# A nanobody on a helix of Synechocystis glutaminase

The starting design is a nanobody that sits across a helix and nearby loops of glutaminase (glsA) from Synechocystis sp. Nothing here is measured: structures and effects on binding are all computed predictions.

Target: MGIGVNSDPKVVHHQSIPKPNAMAIANYRAITTKQWQTWVEAARLQALNGKLPQYIPQLSLVDPGNFALDIGDQNGIIYEAGDTDLTFSLMSVVKPFLWLYILHHRGWQWAEQKVGDRPSHLPFNSVEQLEQDGGYPRNTMVNSGAICLAGHIPGATIEQRCENFLTWLNHTAQCQLWLDQELLASVHSLPNPRNLAIAHLLAAKGYVEDATLALETYNQLCCLSGCLKDLFKLGLMLQCPQPPLQPDTTARVKATMAKAGLYEMSEAFFRRTGFICKSGVSGLILACLPAPSPTIFACYSPPLNEEGNPVAPLALLEFLAEFTSRN

Starting binder: EVQLVESGGGLVQPGGSLRLSCAASGFTFSSYGMAWYRQAPGKGRELVAGIYSGGSTSYADSVKGRFTISRDNAKNTLYLQMNSLRPEDTAVYYCATSQWLEYGHKTLYWGQGTLVTVSS

Backbone model:
Amino acid sequence: MGIGVNSDPKVVHHQSIPKPNAMAIANYRAITTKQWQTWVEAARLQALNGKLPQYIPQLSLVDPGNFALDIGDQNGIIYEAGDTDLTFSLMSVVKPFLWLYILHHRGWQWAEQKVGDRPSHLPFNSVEQLEQDGGYPRNTMVNSGAICLAGHIPGATIEQRCENFLTWLNHTAQCQLWLDQELLASVHSLPNPRNLAIAHLLAAKGYVEDATLALETYNQLCCLSGCLKDLFKLGLMLQCPQPPLQPDTTARVKATMAKAGLYEMSEAFFRRTGFICKSGVSGLILACLPAPSPTIFACYSPPLNEEGNPVAPLALLEFLAEFTSRN
Amino acid sequence: EVQLVESGGGLVQPGGSLRLSCAASGFTFSSYGMAWYRQAPGKGRELVAGIYSGGSTSYADSVKGRFTISRDNAKNTLYLQMNSLRPEDTAVYYCATSQWLEYGHKTLYWGQGTLVTVSS
């Protein structure tokens, strides 16, 4: 994996080894409507080879043809396609914003004692990776890191903890997210022995005080739901932080996303494209694109590849990367 | 070489039915999702129905309840059963697929199309 200067989390936007094509450019407003339509058609055809997740019944029942795309910046939408009124759960896309919450309220010095900033060598839900690391989670984009941080949201009850986070996120990003109670019930209806084992190991090693509280808070955060407009605004918050959010705080979150936001492909994809992404199993990719004007890509398409990344959003990002490398 | 050949189009009265077929060759048919698209004169191409890896299906709102996508993996054939046809269903119908390769390396395949005309 990356060694030396590129492993420093604060280097993501000041990286000493920029990708030549990704860092030089892009004028996404120069892409024609016809070109966008062609790319969307191709991406949705590729999604035919994806699959819905089976381990969360509510997600296995969605229409696999659902699709929504926004790309834009502070000045507005550059291109929009699909049904932007569709709603979806954030699932793992919540993890960058949980990291942002903890960094904003507790600071880096406290946070680094609880979670690392290194890629995982094993799957995102691995108990084995956590055991090998003595209970210290590799990063906040894997389940062990996110469960650990969820255990540190203040509140007397699980519901207060979730509400504190939700209220802060909605206010700070100007979103209208909500806790999807039906999805939460679906999550509760299934055993998740890996996450349970993770929560107990974190508690046994002193990284959270209460395993049950940490795990259930995490489960509720993953069931926060919204529409494409909310996802886009979450991206704007990362790319264009406003006081009291500090630019260093969002830069740290983006550094972790570059290392770990797309599972196994994260570092290679970032090195090749400069795109900073987080995927979620409901079918989401949120990406920060390099450009003179900070640009956000927000896309929903339920079918996933074998790694768990959504097929059509990833295909669209590949088309964008090819376009920018040619210019 | 991947080939997709549509058939079954024709002239039909409103309220009638047609069954389109797409004969596929040159790839492991059962491993890939398939779709029907259509293009009316002067309009862009639109997705009509898809059958995904794993067996899930999806339909455009304009055809839900009237059209059914299905496949026969033993015959390497994709079908579209179209019932309760309307004049606005008039279009050239294409079957399509994509071979899933590593990112950046996808190949799209389209058939030549079969014309469906719904008219009195």
């Amino acid at each position: 994996m990356g060694i030396g200067v590129n492993s420093d989390p604060k280097v993501v936007h000041h990286q000493s080894i920029p990708k030549p094509n990704a860092m030089a450019i892009a004028n996404y407003r120069a892409i024609t409507t016809k070109q966008w339509q062609t790319w969307v058609e191709a991406a949705r055809l590729q999604a035919l080879n994806g699959k819905l997740p089976q381990y969360i019944p509510q997600l296995s029942l969605v229409d696999p043809g659902n699709f929504a795309l926004d790309i834009g910046d502070q000045n507005g939408i550059i291109y929009e396609a699909g049904d932007t009124d569709l709603t979806f759960s954030l699932m793992s896309v919540v993890k960058p914003f949980l990291w942002l919450y903890i960094l904003h309220h507790r600071g880096w010095q406290w946070a680094e004692q609880k979670v690392g900033d290194r890629p995982s060598h094993l799957p995102f839900n691995s108990v084995e990776q956590l055991e090998q690391d003595g209970g210290y989670p590799r990063n906040t984009m894997v389940n062990s890191g996110a469960i650990c941080l969820a255990g540190h949201i203040p509140g007397a009850t699980i519901e207060q903890r979730c509400e504190n986070f939700l209220t802060w996120l909605n206010h700070t990003a100007q979103c209208q997210l909500w806790l999807d109670q039906e999805l939460l019930a679906s999550v509760h209806s299934l055993p998740n022995p890996r996450n349970l084992a993770i929560a107990h190991l974190l508690a046994a090693k002193g990284y959270v005080e209460d395993a049950t509280l940490a795990l259930e808070t995490y489960n509720q955060l993953c069931c926060l739901s919204g529409c494409l407009k909310d996802l886009f605004k979450l991206g704007l918050m990362l790319q264009c932080p406003q006081p009291p959010l500090q630019p260093d705080t969002t830069a740290r979150v983006k550094a972790t996303m570059a290392k770990a936001g797309l599972y196994e492909m994260s570092e290679a994809f970032f090195r090749r494209t400069g795109f900073i992404c987080k995927s979620g199993v409901s079918g989401l990719i949120l990406a920060c694109l390099p450009a003179p004007s900070p640009t956000i890509f927000a896309c929903y398409s339920p079918p996933l590849n074998e790694e768990g990344n959504p097929v059509a959003p990833l295909a669209l990002l590949e088309f964008l990367a090819e376009f920018t490398s040619r210019n | 070489e991947v080939q997709l050949v549509e058939s079954g189009g024709g002239l039909v009265q409103p309220g009638g039915s047609l069954r389109l077929s797409c004969a596929a060759s040159g790839f492991t048919f059962s491993s890939y999702g398939m779709a029907w698209y259509r293009q009316a004169p002067g309009k862009g191409r639109e997705l009509v129905a898809g059958i995904y890896s794993g067996g899930s299906t999806s339909y455009a709102d304009s055809v839900k309840g009237r059209f059914t996508i299905s496949r026969d993996n033993a015959k390497n054939t994709l079908y579209l059963q179209m019932n309760s046809l309307r004049p606005e269903d008039t279009a050239v119908y294409y079957c399509a697929t994509s071979q899933w390769l590593e990112y950046g390396h996808k190949t799209l395949y389209w058939g030549q199309g079969t014309l469906v005309t719904v008219s009195s």

Numbering runs sequentially along each chain, without an antibody scheme. Binder Tyr37, Ala96, Ser98, Leu108 and Trp110 surround target Leu45, while binder Ala35 and Tyr52 meet target Leu48. Salt bridges join binder Arg45 to target Glu41 and binder Lys64 to target Asp63. Each step alters the baseline, the best design so far.

## CDR3 beside the helix

Consider T107Y, which is predicted to improve binding. Neither threonine nor tyrosine at this CDR3 position touches the target steadily, so the contacts do not explain the gain. Tyr107 enters the baseline.

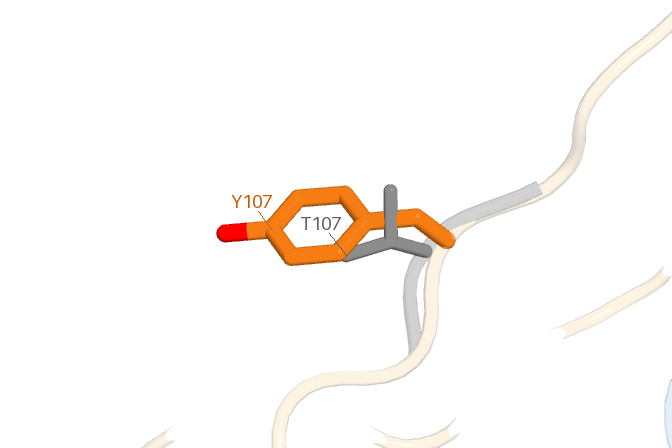
T107Y, with the old side chain gray and the new one orange; target residues, blue in other close-ups, are too distant to appear. The close-ups each come from a single predicted structure, whose polar contacts are dashed; the discussion ignores those that don't recur across predictions.

With W100R and K106W, the modelled complex seems about as tightly bound. Binder position 100 has no steady partner, and Trp106, like the lysine, lies against target Gln46 and hydrogen-bonds to it. Binder Tyr52 and Ser98 gain hydrogen bonds while Ser58 loses its own, perhaps an even trade. The baseline stays.

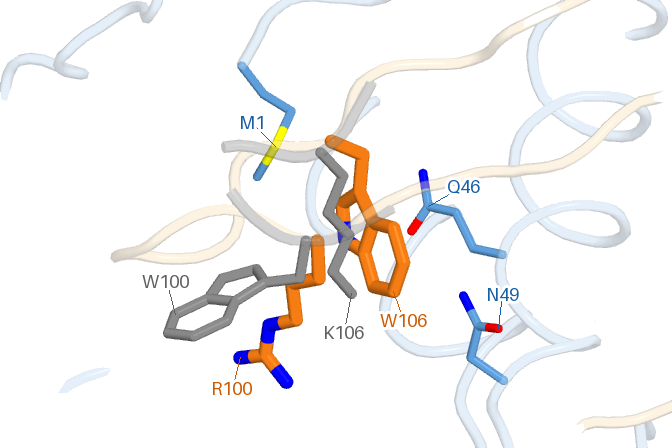
K106W and W100R, with the old binder overlaid on the new pose, and target Met1, Gln46 and Asn49.

## Around target Leu45 and Leu48

Carrying S56Y and L108D, the binder is greatly impaired in predicted binding relative to the baseline. In CDR2, Tyr56 rests on target Leu52 and Pro64, where serine only grazed the proline, but Ser53 and Ser58 lose contacts. Binder Asp108 keeps target Leu45 and loses Ala42. A carboxylate is probably costly beside that hydrophobic leucine. Neither substitution is kept.

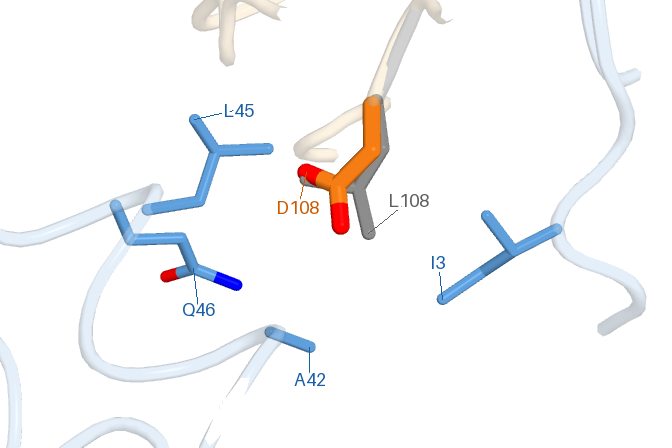
L108D, with the old binder overlaid on the new pose, and target Ile3, Ala42, Leu45 and Gln46.

What happens to computed binding with G50T and L108D is that it goes down. Binder Thr50 rests on target Leu48, which glycine hardly reached, but Asp108 again gives up target Ala42, and binder Tyr37 leaves target Leu45. This pair is also dropped.

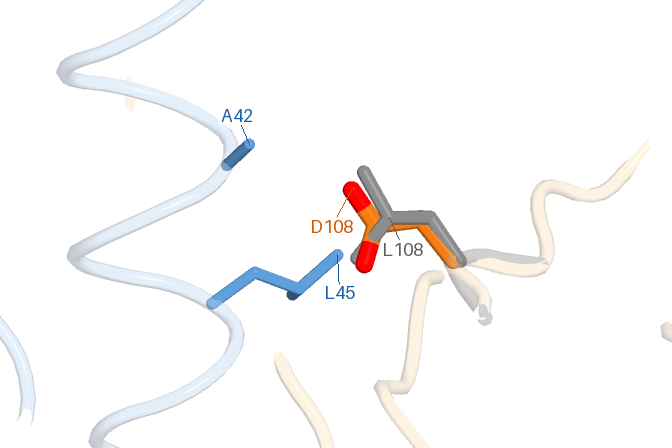
L108D beside target Ala42 and Leu45, with the old binder overlaid on the new pose.

In terms of predicted binding, L101S with L108D makes the binder far inferior to the baseline, which stands. Binder position 101 has no lasting contact either way. Asp108 again retains only target Leu45, and losses elsewhere include binder Ala35 against target Leu48. The shared aspartate is the likely culprit in these setbacks, although it never appears alone.

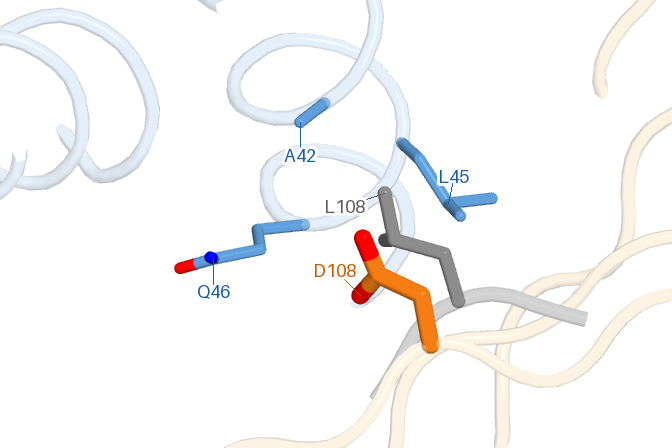
L108D with target Ala42, Leu45 and Gln46.

Against the baseline, the variant with G50A, K106W, Y107T and L108Q wins on predicted affinity. Binder Ala50 only brushes target Leu48, Trp106 preserves the contacts with target Gln46, and the restored Thr107 has no steady partner. Binder Gln108 holds target Leu45 but loses Ala42, just as aspartate does, suggesting that aspartate's trouble is its charge or shorter reach. Binder Ser58 also loses its hydrogen bonds. No single substitution can claim the gain, and all four carry forward.

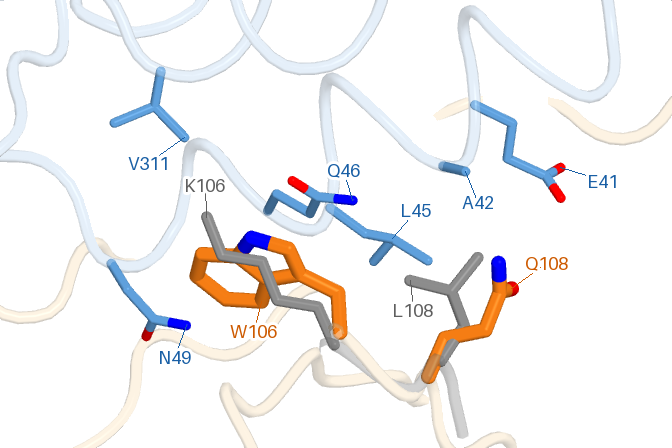
L108Q and K106W with target Glu41, Ala42, Leu45, Gln46, Asn49 and Val311.

## The middle of CDR3

Consider W100R, E102S and Y103S, which together tend to leave predicted binding alone. None of these binder positions holds the target before or after. Binder His105 picks up target Val12 and His13, while binder Ser53 loses a hydrogen bond to the backbone of target Asn49. The baseline is unchanged.

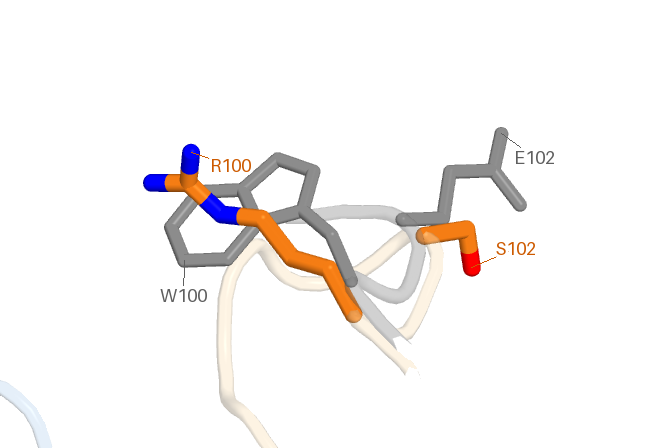
W100R and E102S, with no target residue near enough to draw.

With L101D, E102S and H105E, the modelled complex seems more loosely bound, and the set is dropped. These positions again lack steady contacts, but elsewhere binder Lys64 loses its salt bridge, Ser53 and Ser58 lose contacts, and binder Asp61 approaches the like charge of target Asp83. The penalty may therefore be indirect.

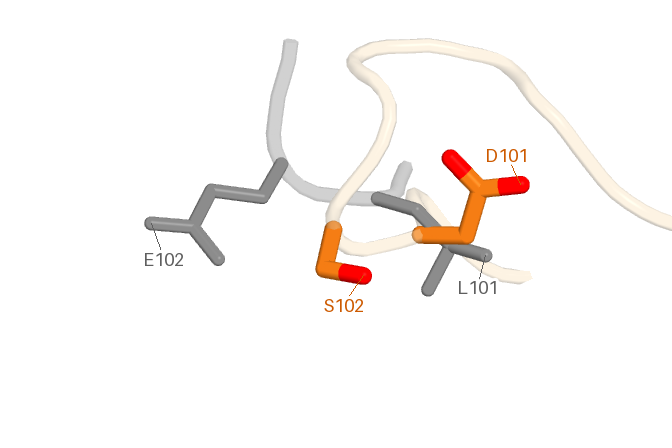
L101D and E102S, with no target residue in drawing range.

## The loops flanking the helix

Carrying A50G, W106K and Q108D, the binder is severely impaired in computed binding, so the baseline holds. Binder Gly50 still skims target Leu48, Lys106 touches target Gln46 without the hydrogen bond, and Asp108 stays against target Leu45. Binder Ser58 regains its hydrogen bonds to no avail. Suspicion again falls on the aspartate, whose charge may also sit poorly near target Glu41.

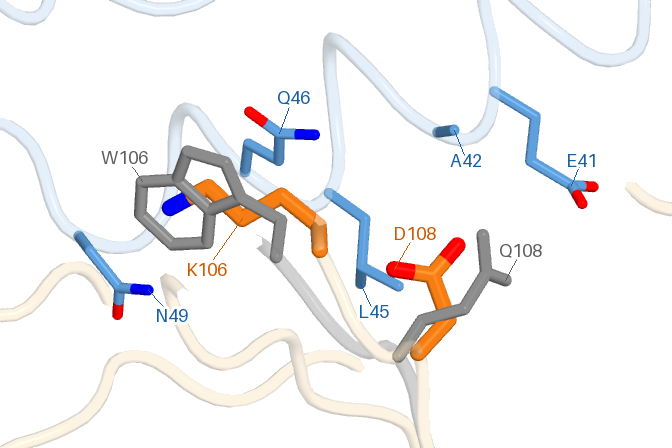
W106K and Q108D with target Glu41, Ala42, Leu45, Gln46 and Asn49.

What happens to predicted binding with G33A, Y52M and S58E is that it falls steeply. The binder cannot be placed reliably, so its new contacts are unknown. In the baseline, which is retained, the backbone of CDR1 Gly33 hydrogen-bonds to target Asn49, binder Tyr52 lies against target Ala47, Leu48, Pro64 and Pro303, and binder Ser58 touches that same Pro64. Crowding at the glycine, loss of the ring or a new charge near target Asp63 could each contribute.

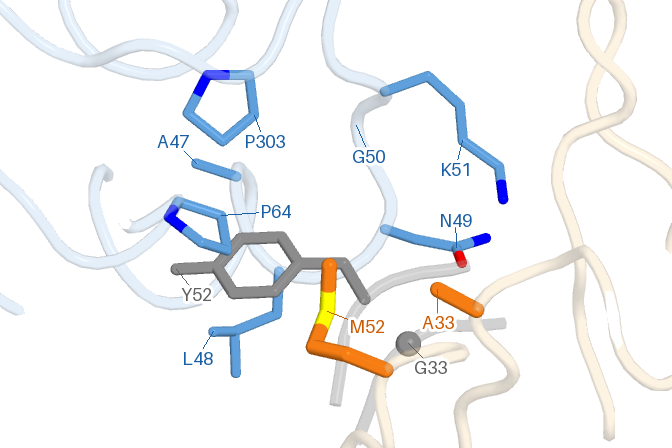
Y52M and G33A with target Ala47, Leu48, Asn49, Gly50, Lys51, Pro64 and Pro303.

## CDR3 away from the helix

In terms of expected binding, the combination of Q99T, W100R, L101D and H105E makes the binder slightly superior to the baseline. Binder Gln99 grazed target Asn49, whereas none of the new residues has a steady partner. Binder Trp106 now reaches that asparagine, and Ser53 loses its hydrogen bond to it. The contacts do not clearly explain the gain, and L101D and H105E also belong to an earlier losing set. All four substitutions join the baseline.

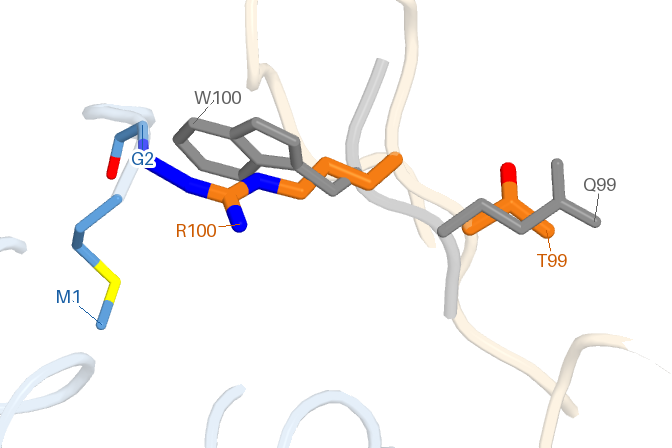
W100R and Q99T with target Met1 and Gly2.

Against the baseline, the variant with E102S and Y103S roughly ties on predicted affinity. Neither binder position engages the target before or after, which may be why serines are tolerated. They are not adopted.

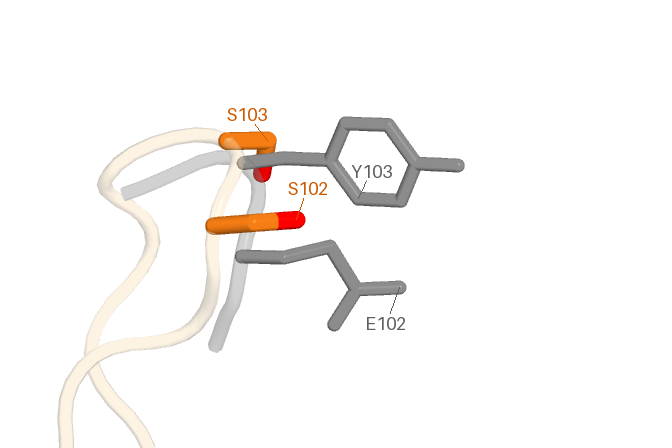
E102S and Y103S, with no target residue close enough to show.

## CDR2 and the framework face

Consider Y52W, which tends to leave modelled binding about where it is. Like tyrosine, binder Trp52 covers target Leu48, Pro64 and Pro303, though its hydrogen bonding shifts from the target backbone at Pro64 and Gly65 to Ala47. Elsewhere, binder Ser58 and Gln108 gain contacts while Tyr37 and Ser53 lose theirs. Either aromatic ring apparently suits this nonpolar patch, and Tyr52 stays.

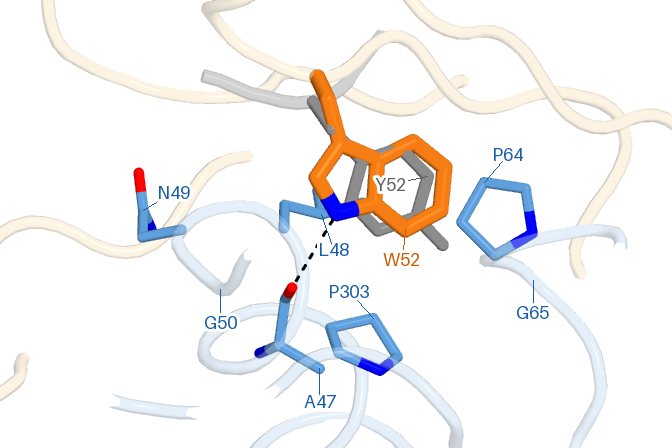
Y52W with target Ala47, Leu48, Asn49, Gly50, Pro64, Gly65 and Pro303.

With A35V, S53Y and A96M, the predicted complex seems much more loosely bound. Binder Val35 and Met96 still meet target Leu48 and Leu45 respectively, and binder Tyr53 adds contact with target Asn49 and Lys51. However, binder Tyr37 comes away from target Glu41 and Leu45, and binder Arg45 loses its salt bridge. The added bulk plausibly props the framework off the helix. None is kept.

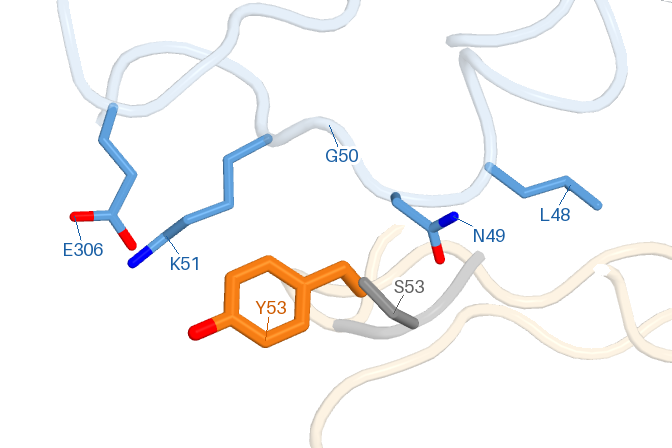
S53Y with target Leu48, Asn49, Gly50, Lys51 and Glu306.

## The whole interface

The best design carries G50A, Q99T, W100R, L101D, H105E, K106W and L108Q. It is predicted to bind far better than the start, with a confidently modelled interface.

Final binder: EVQLVESGGGLVQPGGSLRLSCAASGFTFSSYGMAWYRQAPGKGRELVAAIYSGGSTSYADSVKGRFTISRDNAKNTLYLQMNSLRPEDTAVYYCATSTRDEYGEWTQYWGQGTLVTVSS

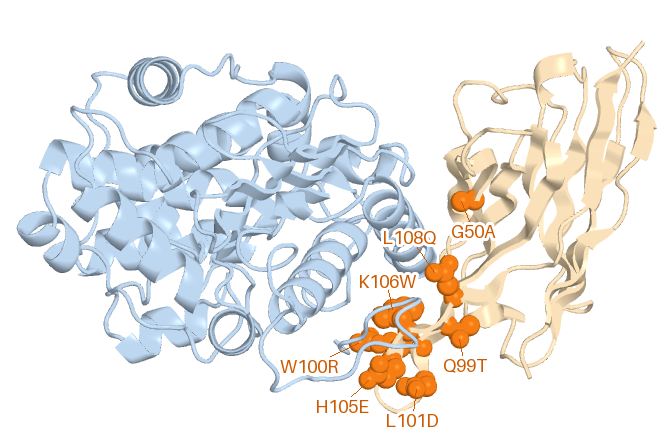
The final complex, with the target pale blue, the binder pale orange and side chains that differ from the start as orange spheres.

The predictions favor a close fit around target Leu45 and Leu48: aromatic binder Tyr37 and Trp110, small residues at 35 and 96, and tyrosine or tryptophan at 52. Binder Arg45 pairs with target Glu41, and the backbones of binder Gly33, Ser53 and Ser98 hold the helix end. Binder Trp106 and Gln108 do well alongside Ala50, though their separate contributions are unknown.

Binder positions 99 to 103 and 105 accept varied side chains, with effects that depend on the combination. The predictions disfavor aspartate at 108, added bulk at 35, 53 and 96 together, and the joint substitution of G33A, Y52M and S58E. Above all, they favor uncharged side chains against the target's leucines, sized so that the framework stays on the helix.